Mutating a nanobody against a RimI-like acetylase

The target was the ribosomal protein S18 acetylase RimI-like enzyme from Actinomycetes.

Target sequence: MVEIRPFQPYDLPGMYRVCLQTGDSGKDATALYRDPDLLAHIYAGPYPVADPGLSFVAVDQQGVLGYIIATADTVAFEHWTEEHWWPGLRARYPLSMAADPGNGTQDWWCVERIHNARPTPDELYDRFPAHLHIDVLPRGQDAGLGRQLMKTLLEALRVRQVPGVHLGVGEGNTGAFAFYQAMGFSVLRPDTWGSTMARTILDV

Starting nanobody, numbered sequentially along the chain: QLQLVESGGGLVQAGGSMRLSCAASGTISFEYMGWHRQAPGKQRELVAKIFGDSTTYDDSVKGRFTISRDNTKNTVYLQMNSLKVEDTAVYYCAAADGGPVPKLYWGQGTQVTVSS

In silico complex, binder last:
Amino acid sequence: MVEIRPFQPYDLPGMYRVCLQTGDSGKDATALYRDPDLLAHIYAGPYPVADPGLSFVAVDQQGVLGYIIATADTVAFEHWTEEHWWPGLRARYPLSMAADPGNGTQDWWCVERIHNARPTPDELYDRFPAHLHIDVLPRGQDAGLGRQLMKTLLEALRVRQVPGVHLGVGEGNTGAFAFYQAMGFSVLRPDTWGSTMARTILDV
Amino acid sequence: QLQLVESGGGLVQAGGSMRLSCAASGTISFEYMGWHRQAPGKQRELVAKIFGDSTTYDDSVKGRFTISRDNTKNTVYLQMNSLKVEDTAVYYCAAADGGPVPKLYWGQGTQVTVSS
């Protein structure tokens, strides 16, 4: 009943919705945002545009219920978004919109992120240049879709001869942490907010 | 429970100076720390912020206000010079951690009143 396939442009609305509906540490973040597209503009939208061929969706009769998205080269991705992705969003979401957090939404924080995103050097990119995001709605979580999506992406990265991949996982998201460990990731760099986890793809 | 506690507000004459402090309880490292203010009858607005290594100021306070932080005390400061009556507001501290979807924190606010 569920198909896993390469991302297509018509999947973008479904991907944005899954991002929002999993955006509170795996729980539905819809009530936290006035603008339903804002979170995904940061964490989902640029990936299939900037690095085609590394985005995959899980689809059922109700539409997109999960995705995995990635870039093979975080340095190149961050320069691309600085040149092609962030400028339009900065114009669309002026920093003055970040000034009013008073209604309890988190939109102001997303606007802050849009204006403060910058290419940021990190030595971990030498060994783990790729990074990924994966989100699956609750109705797909007991069906092994996360594992299938991850295996699909890891093979695509291997075919491209990418040496390694990293991701971030938030503190207290123990289900996601356990999942990433099962997929061969280990903690590369702990932090107070959570951890950067990584794995190799090619033996070195 | 993490708390943000502002201090240093009060009454000051126009042209004067005041320093606000905001201390965070606990050991969380914040990627964002900032000051917002809400004047009577107005919406809350950004005054100054530190995001990573970058600082940003609202145009109305540039050259008069300075934001700084002390990471060893997990504290952010707002030095306010050349105060104007228009600076009268409740000043709120805000902070966010550096996670994939950051948790956001607000202080209770401190009143700053600038008299002519």
């Amino acid at each position: 009943m569920v198909e896993i396939r390469p991302f297509q442009p018509y999947d973008l609305p479904g991907m944005y919705r899954v991002c929002l509906q999993t955006g509170d540490s795996g729980k539905d973040a819809t009530a936290l945002y006035r603008d339903p597209d804002l979170l995904a503009h940061i964490y989902a939208g640029p990936y299939p545009v900037a690095d085609p061929g590394l985005s995959f969706v899980a689809v059922d009769q109700q539409g997109v219920l999960g995705y995995i998205i990635a870039t093979a080269d975080t340095v190149a991705f961050e320069h691309w978004t600085e040149e092609h992705w962030w400028p339009g969003l900065r114009a669309r979401y002026p920093l003055s919109m970040a000034a009013d957090p008073g209604n309890g939404t988190q939109d102001w924080w997303c606007v802050e992120r849009i204006h403060n995103a910058r290419p940021t050097p990190d030595e971990l990119y030498d060994r783990f240049p790729a990074h990924l995001h994966i989100d699956v709605l609750p109705r797909g979580q007991d069906a092994g879709l996360g594992r299938q999506l991850m295996k699909t992406l890891l093979e695509a990265l291997r075919v491209r001869q990418v040496p390694g991949v990293h991701l971030g996982v938030g503190e207290g998201n123990t289900g996601a942490f356990a999942f990433y460990q099962a997929m061969g990731f280990s903690v590369l760099r702990p932090d107070t907010w959570g951890s950067t986890m990584a794995r190799t793809i090619l033996d070195v | 429970q993490l708390q943000l506690v502002e201090s240093g507000g009060g009454l000051v004459q126009a042209g004067g100076s005041m320093r606000l402090s905001c201390a965070a309880s606990g050991t969380i490292s914040f990627e964002y720390m900032g000051w917002h203010r809400q004047a009577p009858g107005k919406q809350r607005e950004l005054v100054a912020k530190i995001f990573g290594d970058s600082t940003t100021y609202d145009d109305s306070v540039k050259g008069r206000f300075t934001i700084s932080r002390d990471n060893t005390k997990n504290t952010v400061y707002l030095q306010m010079n050349s105060l104007k009556v228009e600076d009268t507001a409740v000043y709120y501290c805000a902070a966010a951690d550096g996670g994939p979807v950051p948790k956001l924190y607000w202080g209770q606010g401190t009143q700053v009143t600038v008299s002519s």

All structures and binding outcomes described here were computed, not measured.

Round 1 mutated binder Phe30 to Leu in CDR1, where the phenylalanine had no lasting contact with the target. With this swap, the nanobody ended up a far stronger predicted binder and became the template for further mutation. Leu30 made no lasting contact either, but the pose shifted. Binder His36 moved from target Trp108 to Pro101, which binder Leu104 also reached. Binder Ala96 moved from target Trp109 to Trp108, and binder Asp97 left target Trp193. The benefit was probably indirect, perhaps through the shape of CDR1.

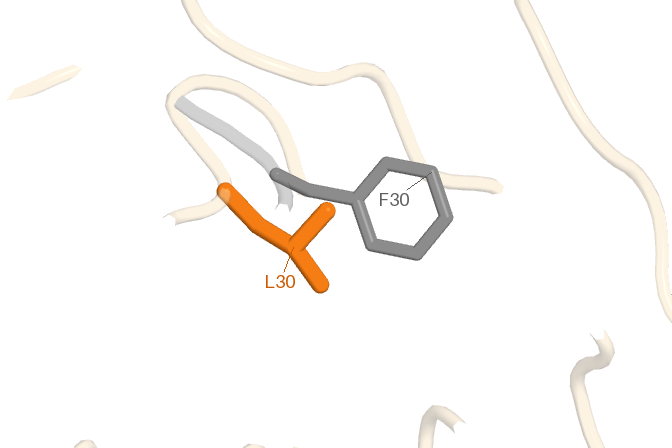
Phe30 to Leu, with the old side chain gray and the new one orange; target residues, blue in close-ups, are too distant to appear here. Only one of the repeated predictions is pictured each time, with dashes for its possible hydrogen bonds; only those that persist from model to model count as bonds in the text.

Round 2 mutated binder Pro100 to Tyr in CDR3. The proline lay against target Trp193 and made a backbone hydrogen bond to Tyr43. The predicted consequence was greatly weakened binding, and the template stood. Tyr100 kept the hydrogen bond but traded Trp193 for packing against target Tyr43 and His133, while binder Tyr32, Phe51 and Ala96 gained contact with target Trp109. The contacts did not clearly explain the loss; the large, rigid ring may have fitted poorly.

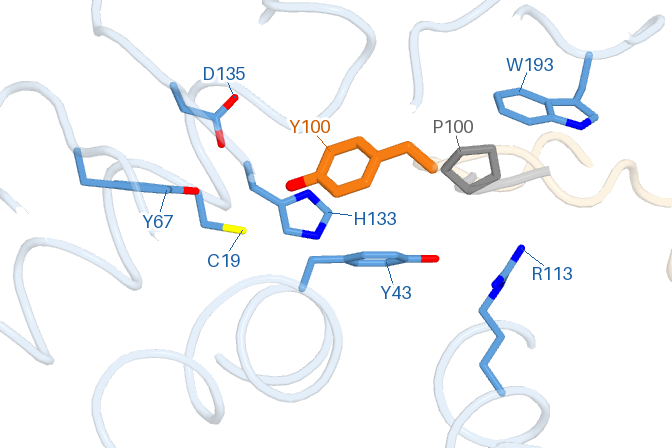
Pro100 to Tyr, with target Tyr43, His133, Asp135 and Trp193.

Round 3 mutated binder Pro102 to Ala in CDR3, where the proline rested on target Trp109. Carrying this mutation, the modelled complex appeared more stable, and it became the template. Ala102 touched both target Trp108 and Trp109 and made a backbone hydrogen bond to Gln106. Binder Tyr32, Phe51 and Ala96 also settled against Trp109. Unlike proline, alanine has a backbone NH to donate, which may have allowed the new bond.

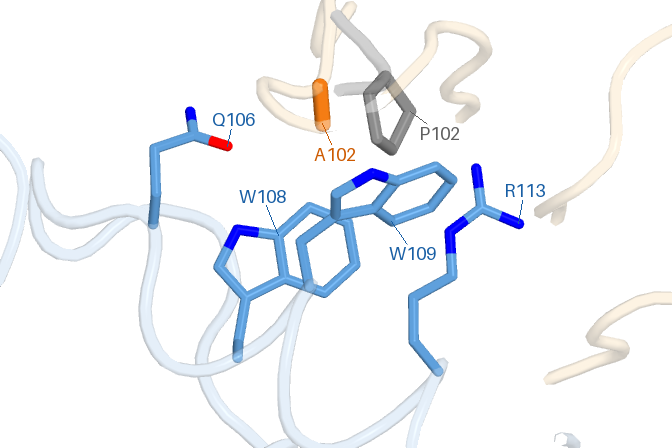
Pro102 to Ala, with target Gln106, Trp108, Trp109 and Arg113.

Round 4 mutated binder Phe51 to Trp in CDR2. The phenyl ring sat against target Trp109, Glu112 and Asn116. Placed in the template, tryptophan seemed highly unfavorable to predicted binding and was dropped. The variant had no reliable pose from which to read contacts. Possibly the larger ring could not fit against this helical surface.

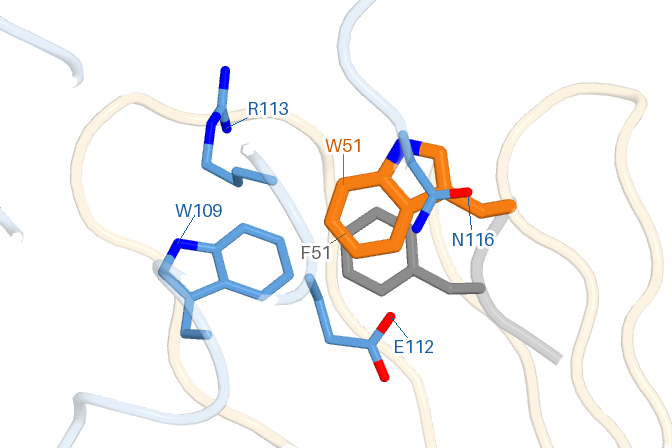
Phe51 to Trp, with target Trp109, Glu112, Arg113 and Asn116.

Round 5 mutated binder Tyr32 to Asn in CDR1, where the tyrosine leaned on target Trp108 and Trp109. The prediction was that, if asparagine were introduced, binding would weaken sharply, so Tyr32 stayed. The variant could not be placed on the target with confidence. A short, polar amide was probably a poor substitute for an aromatic ring beside the tryptophans.

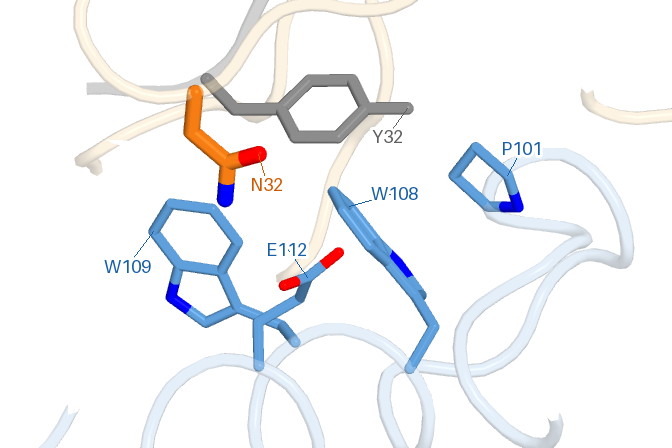
Tyr32 to Asn, laid onto the earlier design's pose, with target Pro101, Trp108, Trp109 and Glu112.

Round 6 mutated binder Gly98 to Arg in CDR3. The glycine backbone was hydrogen-bonded to target Arg113. This variant was computed to bind far less tightly than the template and was set aside. In a shifted pose, Arg98 touched and hydrogen-bonded to target Thr120 but lay near the positive Arg118. Binder Asp97 reached target Trp193, while binder Ala96 left Trp108. Target Arg113 lost its bonds to the binder backbone at 98 and 99 and its salt bridge with binder Glu31. Added bulk and charge repulsion may both have displaced the loop.

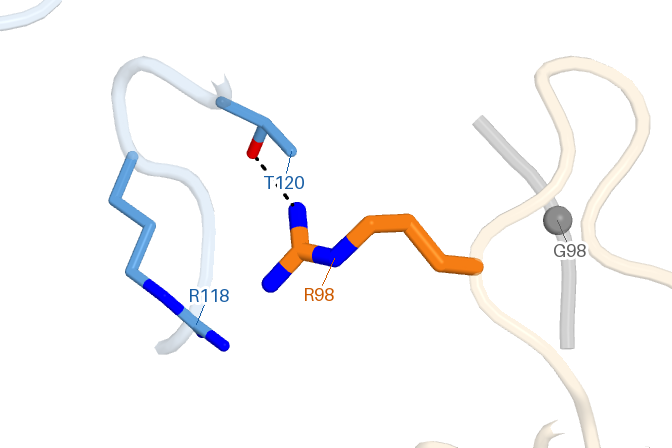
Gly98 to Arg, with the old binder laid onto the new pose beside target Arg118 and Thr120.

Round 7 mutated binder Phe51 to Arg, replacing the CDR2 ring that met target Trp109, Glu112 and Asn116. The swap left a far weaker predicted binder with no dependable pose, and it was not kept. Although arginine could in principle pair with target Glu112, Arg113 was also nearby. Together with the tryptophan result, this suggested a preference for a nonpolar ring of modest size.

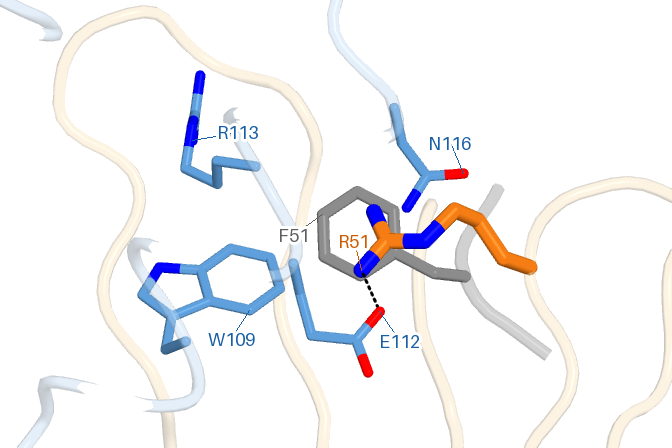
Phe51 to Arg, with target Trp109, Glu112, Arg113 and Asn116.

Round 8 mutated binder Asp97 to Gly in CDR3, where the aspartate only grazed target Trp109 and Thr192. The computed consequence was roughly preserved binding, and the template was unchanged. Gly97 just brushed Trp109. The carboxylate apparently contributed little on balance at this edge of the interface.

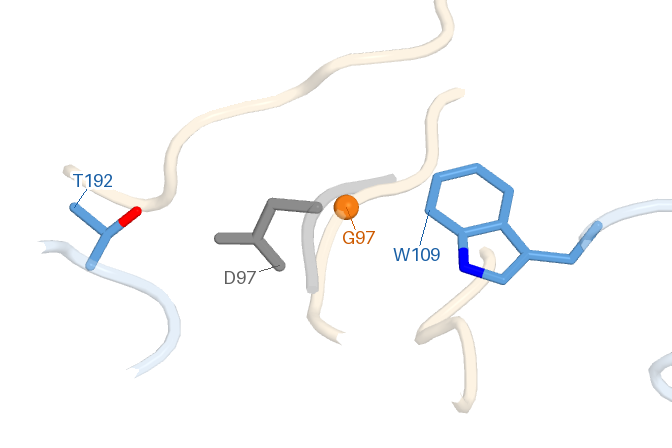
Asp97 to Gly, with target Trp109 and Thr192.

Round 9 mutated binder Leu104 to Trp in CDR3. The leucine was nestled against target Pro101 and Trp108. With tryptophan, the modelled complex appeared far less stable than the template, so Leu104 remained. No trustworthy pose emerged. Both residues are hydrophobic, which made size or shape the likelier problem.

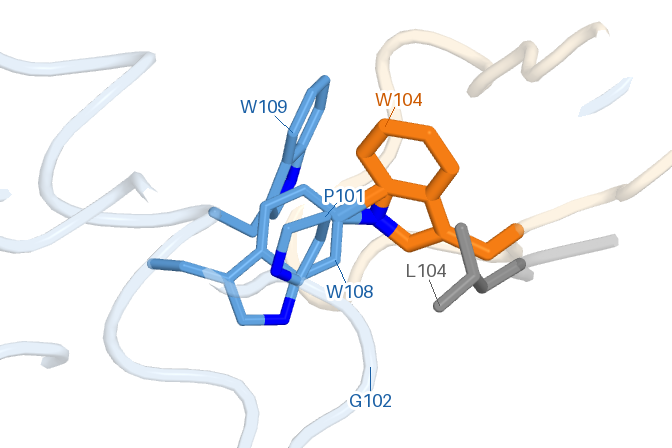
Leu104 to Trp, with target Pro101, Gly102, Trp108 and Trp109.

Round 10 mutated binder Pro100 to Lys. In this template, the proline rested against target Tyr43. Lysine seemed favorable to predicted binding and was carried forward. It formed a salt bridge with target Asp135, lay along Leu39 and Tyr43, and made a backbone hydrogen bond to Tyr33, although binder Tyr32 lost touch with target Trp109. The slender, flexible side chain probably suited this site better than tyrosine had, covering nonpolar surface while delivering a positive charge to the aspartate.

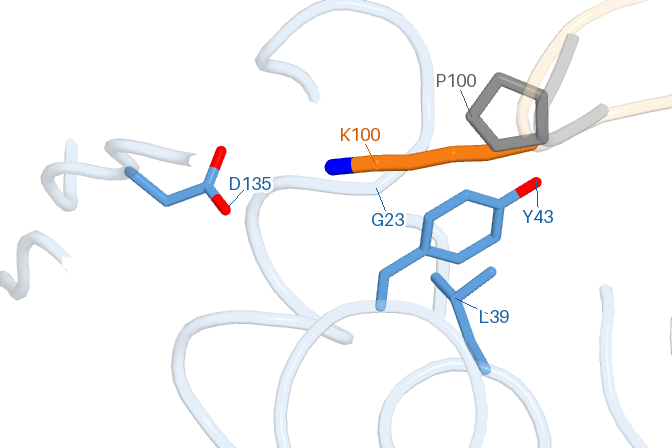
Pro100 to Lys, with target Gly23, Leu39, Tyr43 and Asp135.

Round 11 mutated binder Asp97 to Tyr. The aspartate now made only glancing contact with target Trp109, Thr192 and Trp193. Binding was predicted to improve if tyrosine was introduced, and this variant became the template. Tyr97 merely skimmed Trp109, so the contacts did not explain the gain. Removing the negative charge was unlikely to be the whole reason, since glycine had made little difference in the previous template.

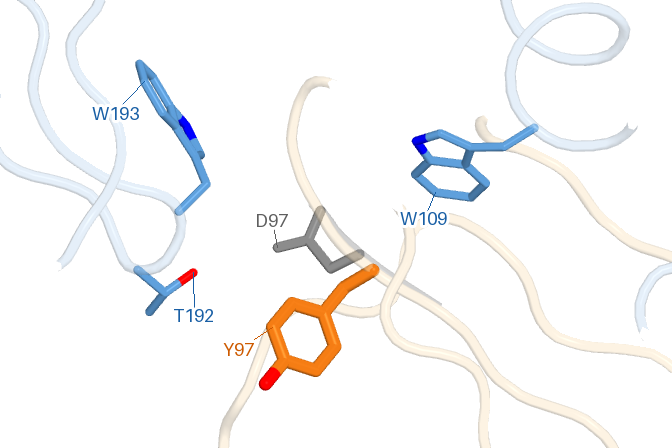
Asp97 to Tyr, with target Trp109, Thr192 and Trp193.

Round 12 mutated binder Val101 to Lys in CDR3, where the valine touched target Asp24, Leu32 and Gln106. This variant was expected to bind about as tightly as the template, which was retained. Lys101 formed a salt bridge with Asp24 and stayed against Gln106 but no longer met Leu32. The new charge pair may have roughly offset the lost nonpolar packing.

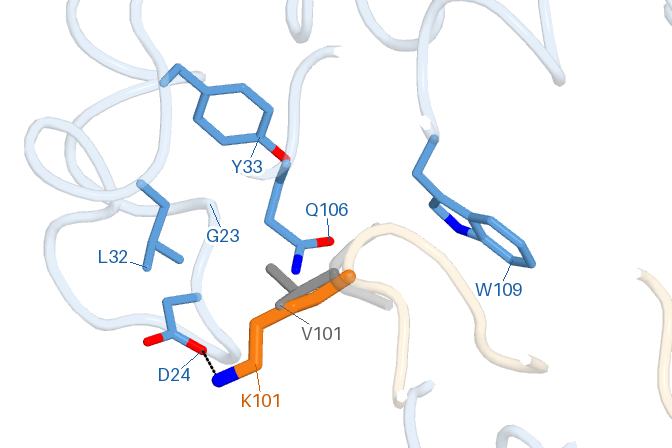
Val101 to Lys, with target Asp24, Leu32, Tyr33 and Gln106.

Round 13 mutated binder Lys100 to Tyr. The lysine paired with target Asp135, lay along Leu39 and Tyr43, and bonded through its backbone to Tyr33. With tyrosine swapped in, the nanobody ended up a far weaker predicted binder, so Lys100 stayed. The pose moved, and Tyr100 touched only target His133. Binder Ala96 left target Trp108, and binder Gly98 and Gly99 lost backbone bonds to target Arg113 and Trp109, respectively. Losing the salt bridge while accommodating a ring probably unseated CDR3.

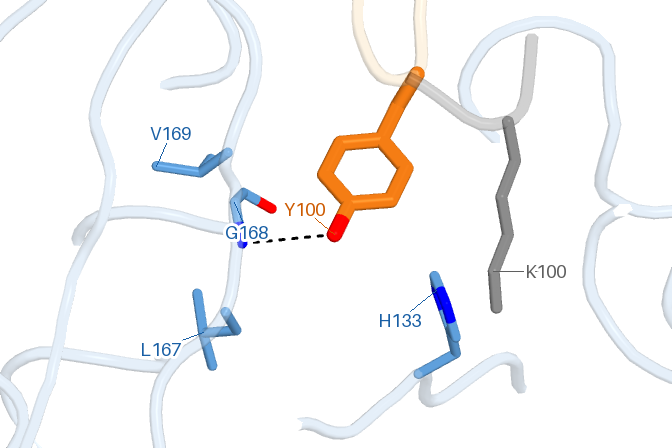
Lys100 to Tyr, with the old binder laid onto the new pose beside target His133, Leu167, Gly168 and Val169.

Round 14 mutated binder Tyr32 to His in CDR1, where the tyrosine now lay against target Trp108. The predicted consequence was weakened binding, and the mutation was discarded. His32 still touched Trp108, so no lost contact accounted for the result. Its smaller, more polar ring may have covered the tryptophan less well, consistent with the steeper loss for asparagine.

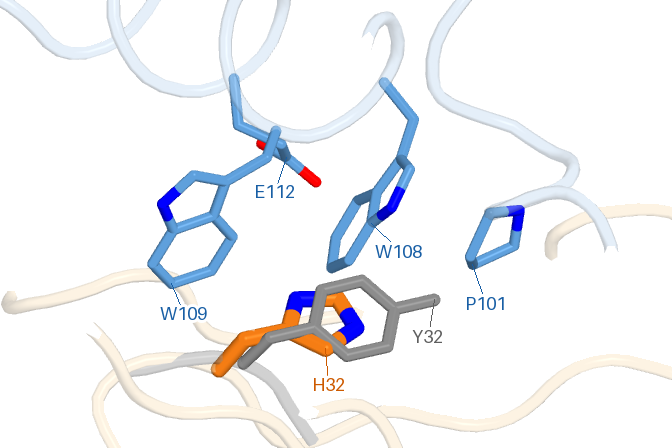
Tyr32 to His, with target Pro101, Trp108, Trp109 and Glu112.

Round 15 mutated binder Val101 to Asn, replacing the side chain between target Asp24, Leu32 and Gln106. Carrying asparagine, the computed complex appeared far less stable, and the template stood. Asn101 hydrogen-bonded to the target Gly23 backbone and to Tyr33, against which it also packed. Binder Tyr32, Phe51 and Lys100 gained contact with target Trp109, Arg113 and Gly23, respectively. However, binder Ala96 left target Trp108, and the backbone bonds from binder Gly98 to target Arg113 and binder Lys100 to target Tyr33 disappeared. The new hydrogen bonds apparently came at the expense of existing ones, with no salt bridge to repay the lost valine packing.

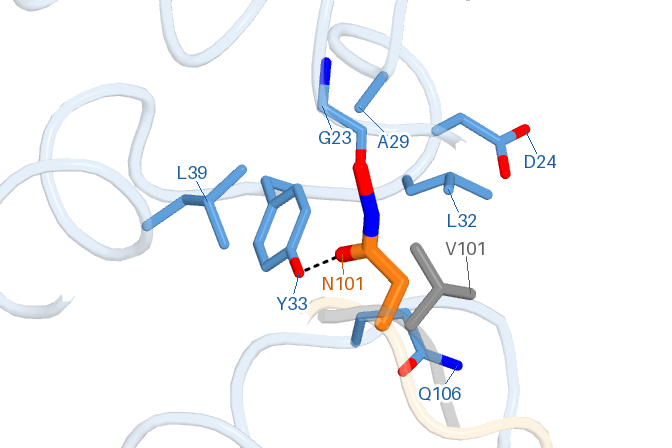
Val101 to Asn, with target Gly23, Asp24, Leu32, Tyr33 and Gln106.

Round 16 mutated binder Ala102 to Trp. The alanine touched target Trp108 and Trp109 and bonded through its backbone to Gln106. In the template, tryptophan seemed unfavorable to predicted binding and was not adopted. Trp102 kept those contacts, but binder Gly98 and Gly99 lost their respective backbone bonds to target Arg113 and Trp109. Binder Phe51 traded target Trp109 for Arg113, and binder Lys100 reached target Gly23. The extra bulk likely disturbed the neighboring stretch of CDR3.

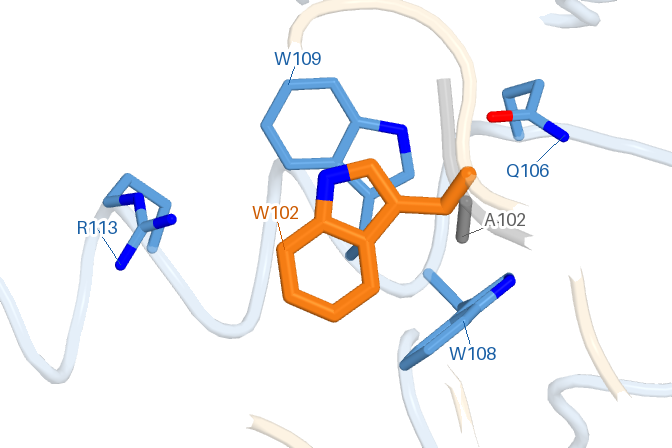
Ala102 to Trp, with target Gln106, Trp108, Trp109 and Arg113.

The best design came from round 11 and combined Phe30 to Leu, Asp97 to Tyr, Pro100 to Lys and Pro102 to Ala. It was predicted to bind far better than the starting nanobody, with a confidently modelled interface.

Final sequence: QLQLVESGGGLVQAGGSMRLSCAASGTISLEYMGWHRQAPGKQRELVAKIFGDSTTYDDSVKGRFTISRDNTKNTVYLQMNSLKVEDTAVYYCAAAYGGKVAKLYWGQGTQVTVSS

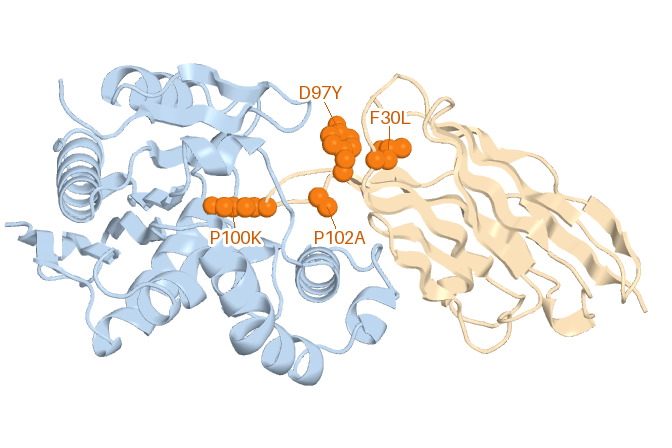
The whole final complex, with the target pale blue, the binder pale orange and the side chains that differ from the start as orange spheres.

Overall, the predictions favored a binder that covered the target's helical Trp108 and Trp109 with closely fitted side chains: tyrosine at binder position 32, phenylalanine at 51, a small residue with a free backbone NH at 102, and leucine at 104. In CDR3, they favored lysine at 100 to reach target Asp135, and valine or lysine at 101. The best model also retained backbone bonds from binder Gly98 and Gly99 to target Arg113, and salt bridges from binder Glu31, Lys49 and Asp53 to target Arg113, Glu112 and Arg118, respectively, though of these binder residues only Gly98 was mutated. Binder Leu30 and Tyr97 were favored despite little or no direct contact.

The predictions disfavored tryptophan at binder positions 51, 102 and 104, tyrosine at 100, arginine at 51 or 98, smaller polar residues at 32, and asparagine at 101. New contacts were a poor trade when they cost CDR3 its backbone hydrogen bonds to the target.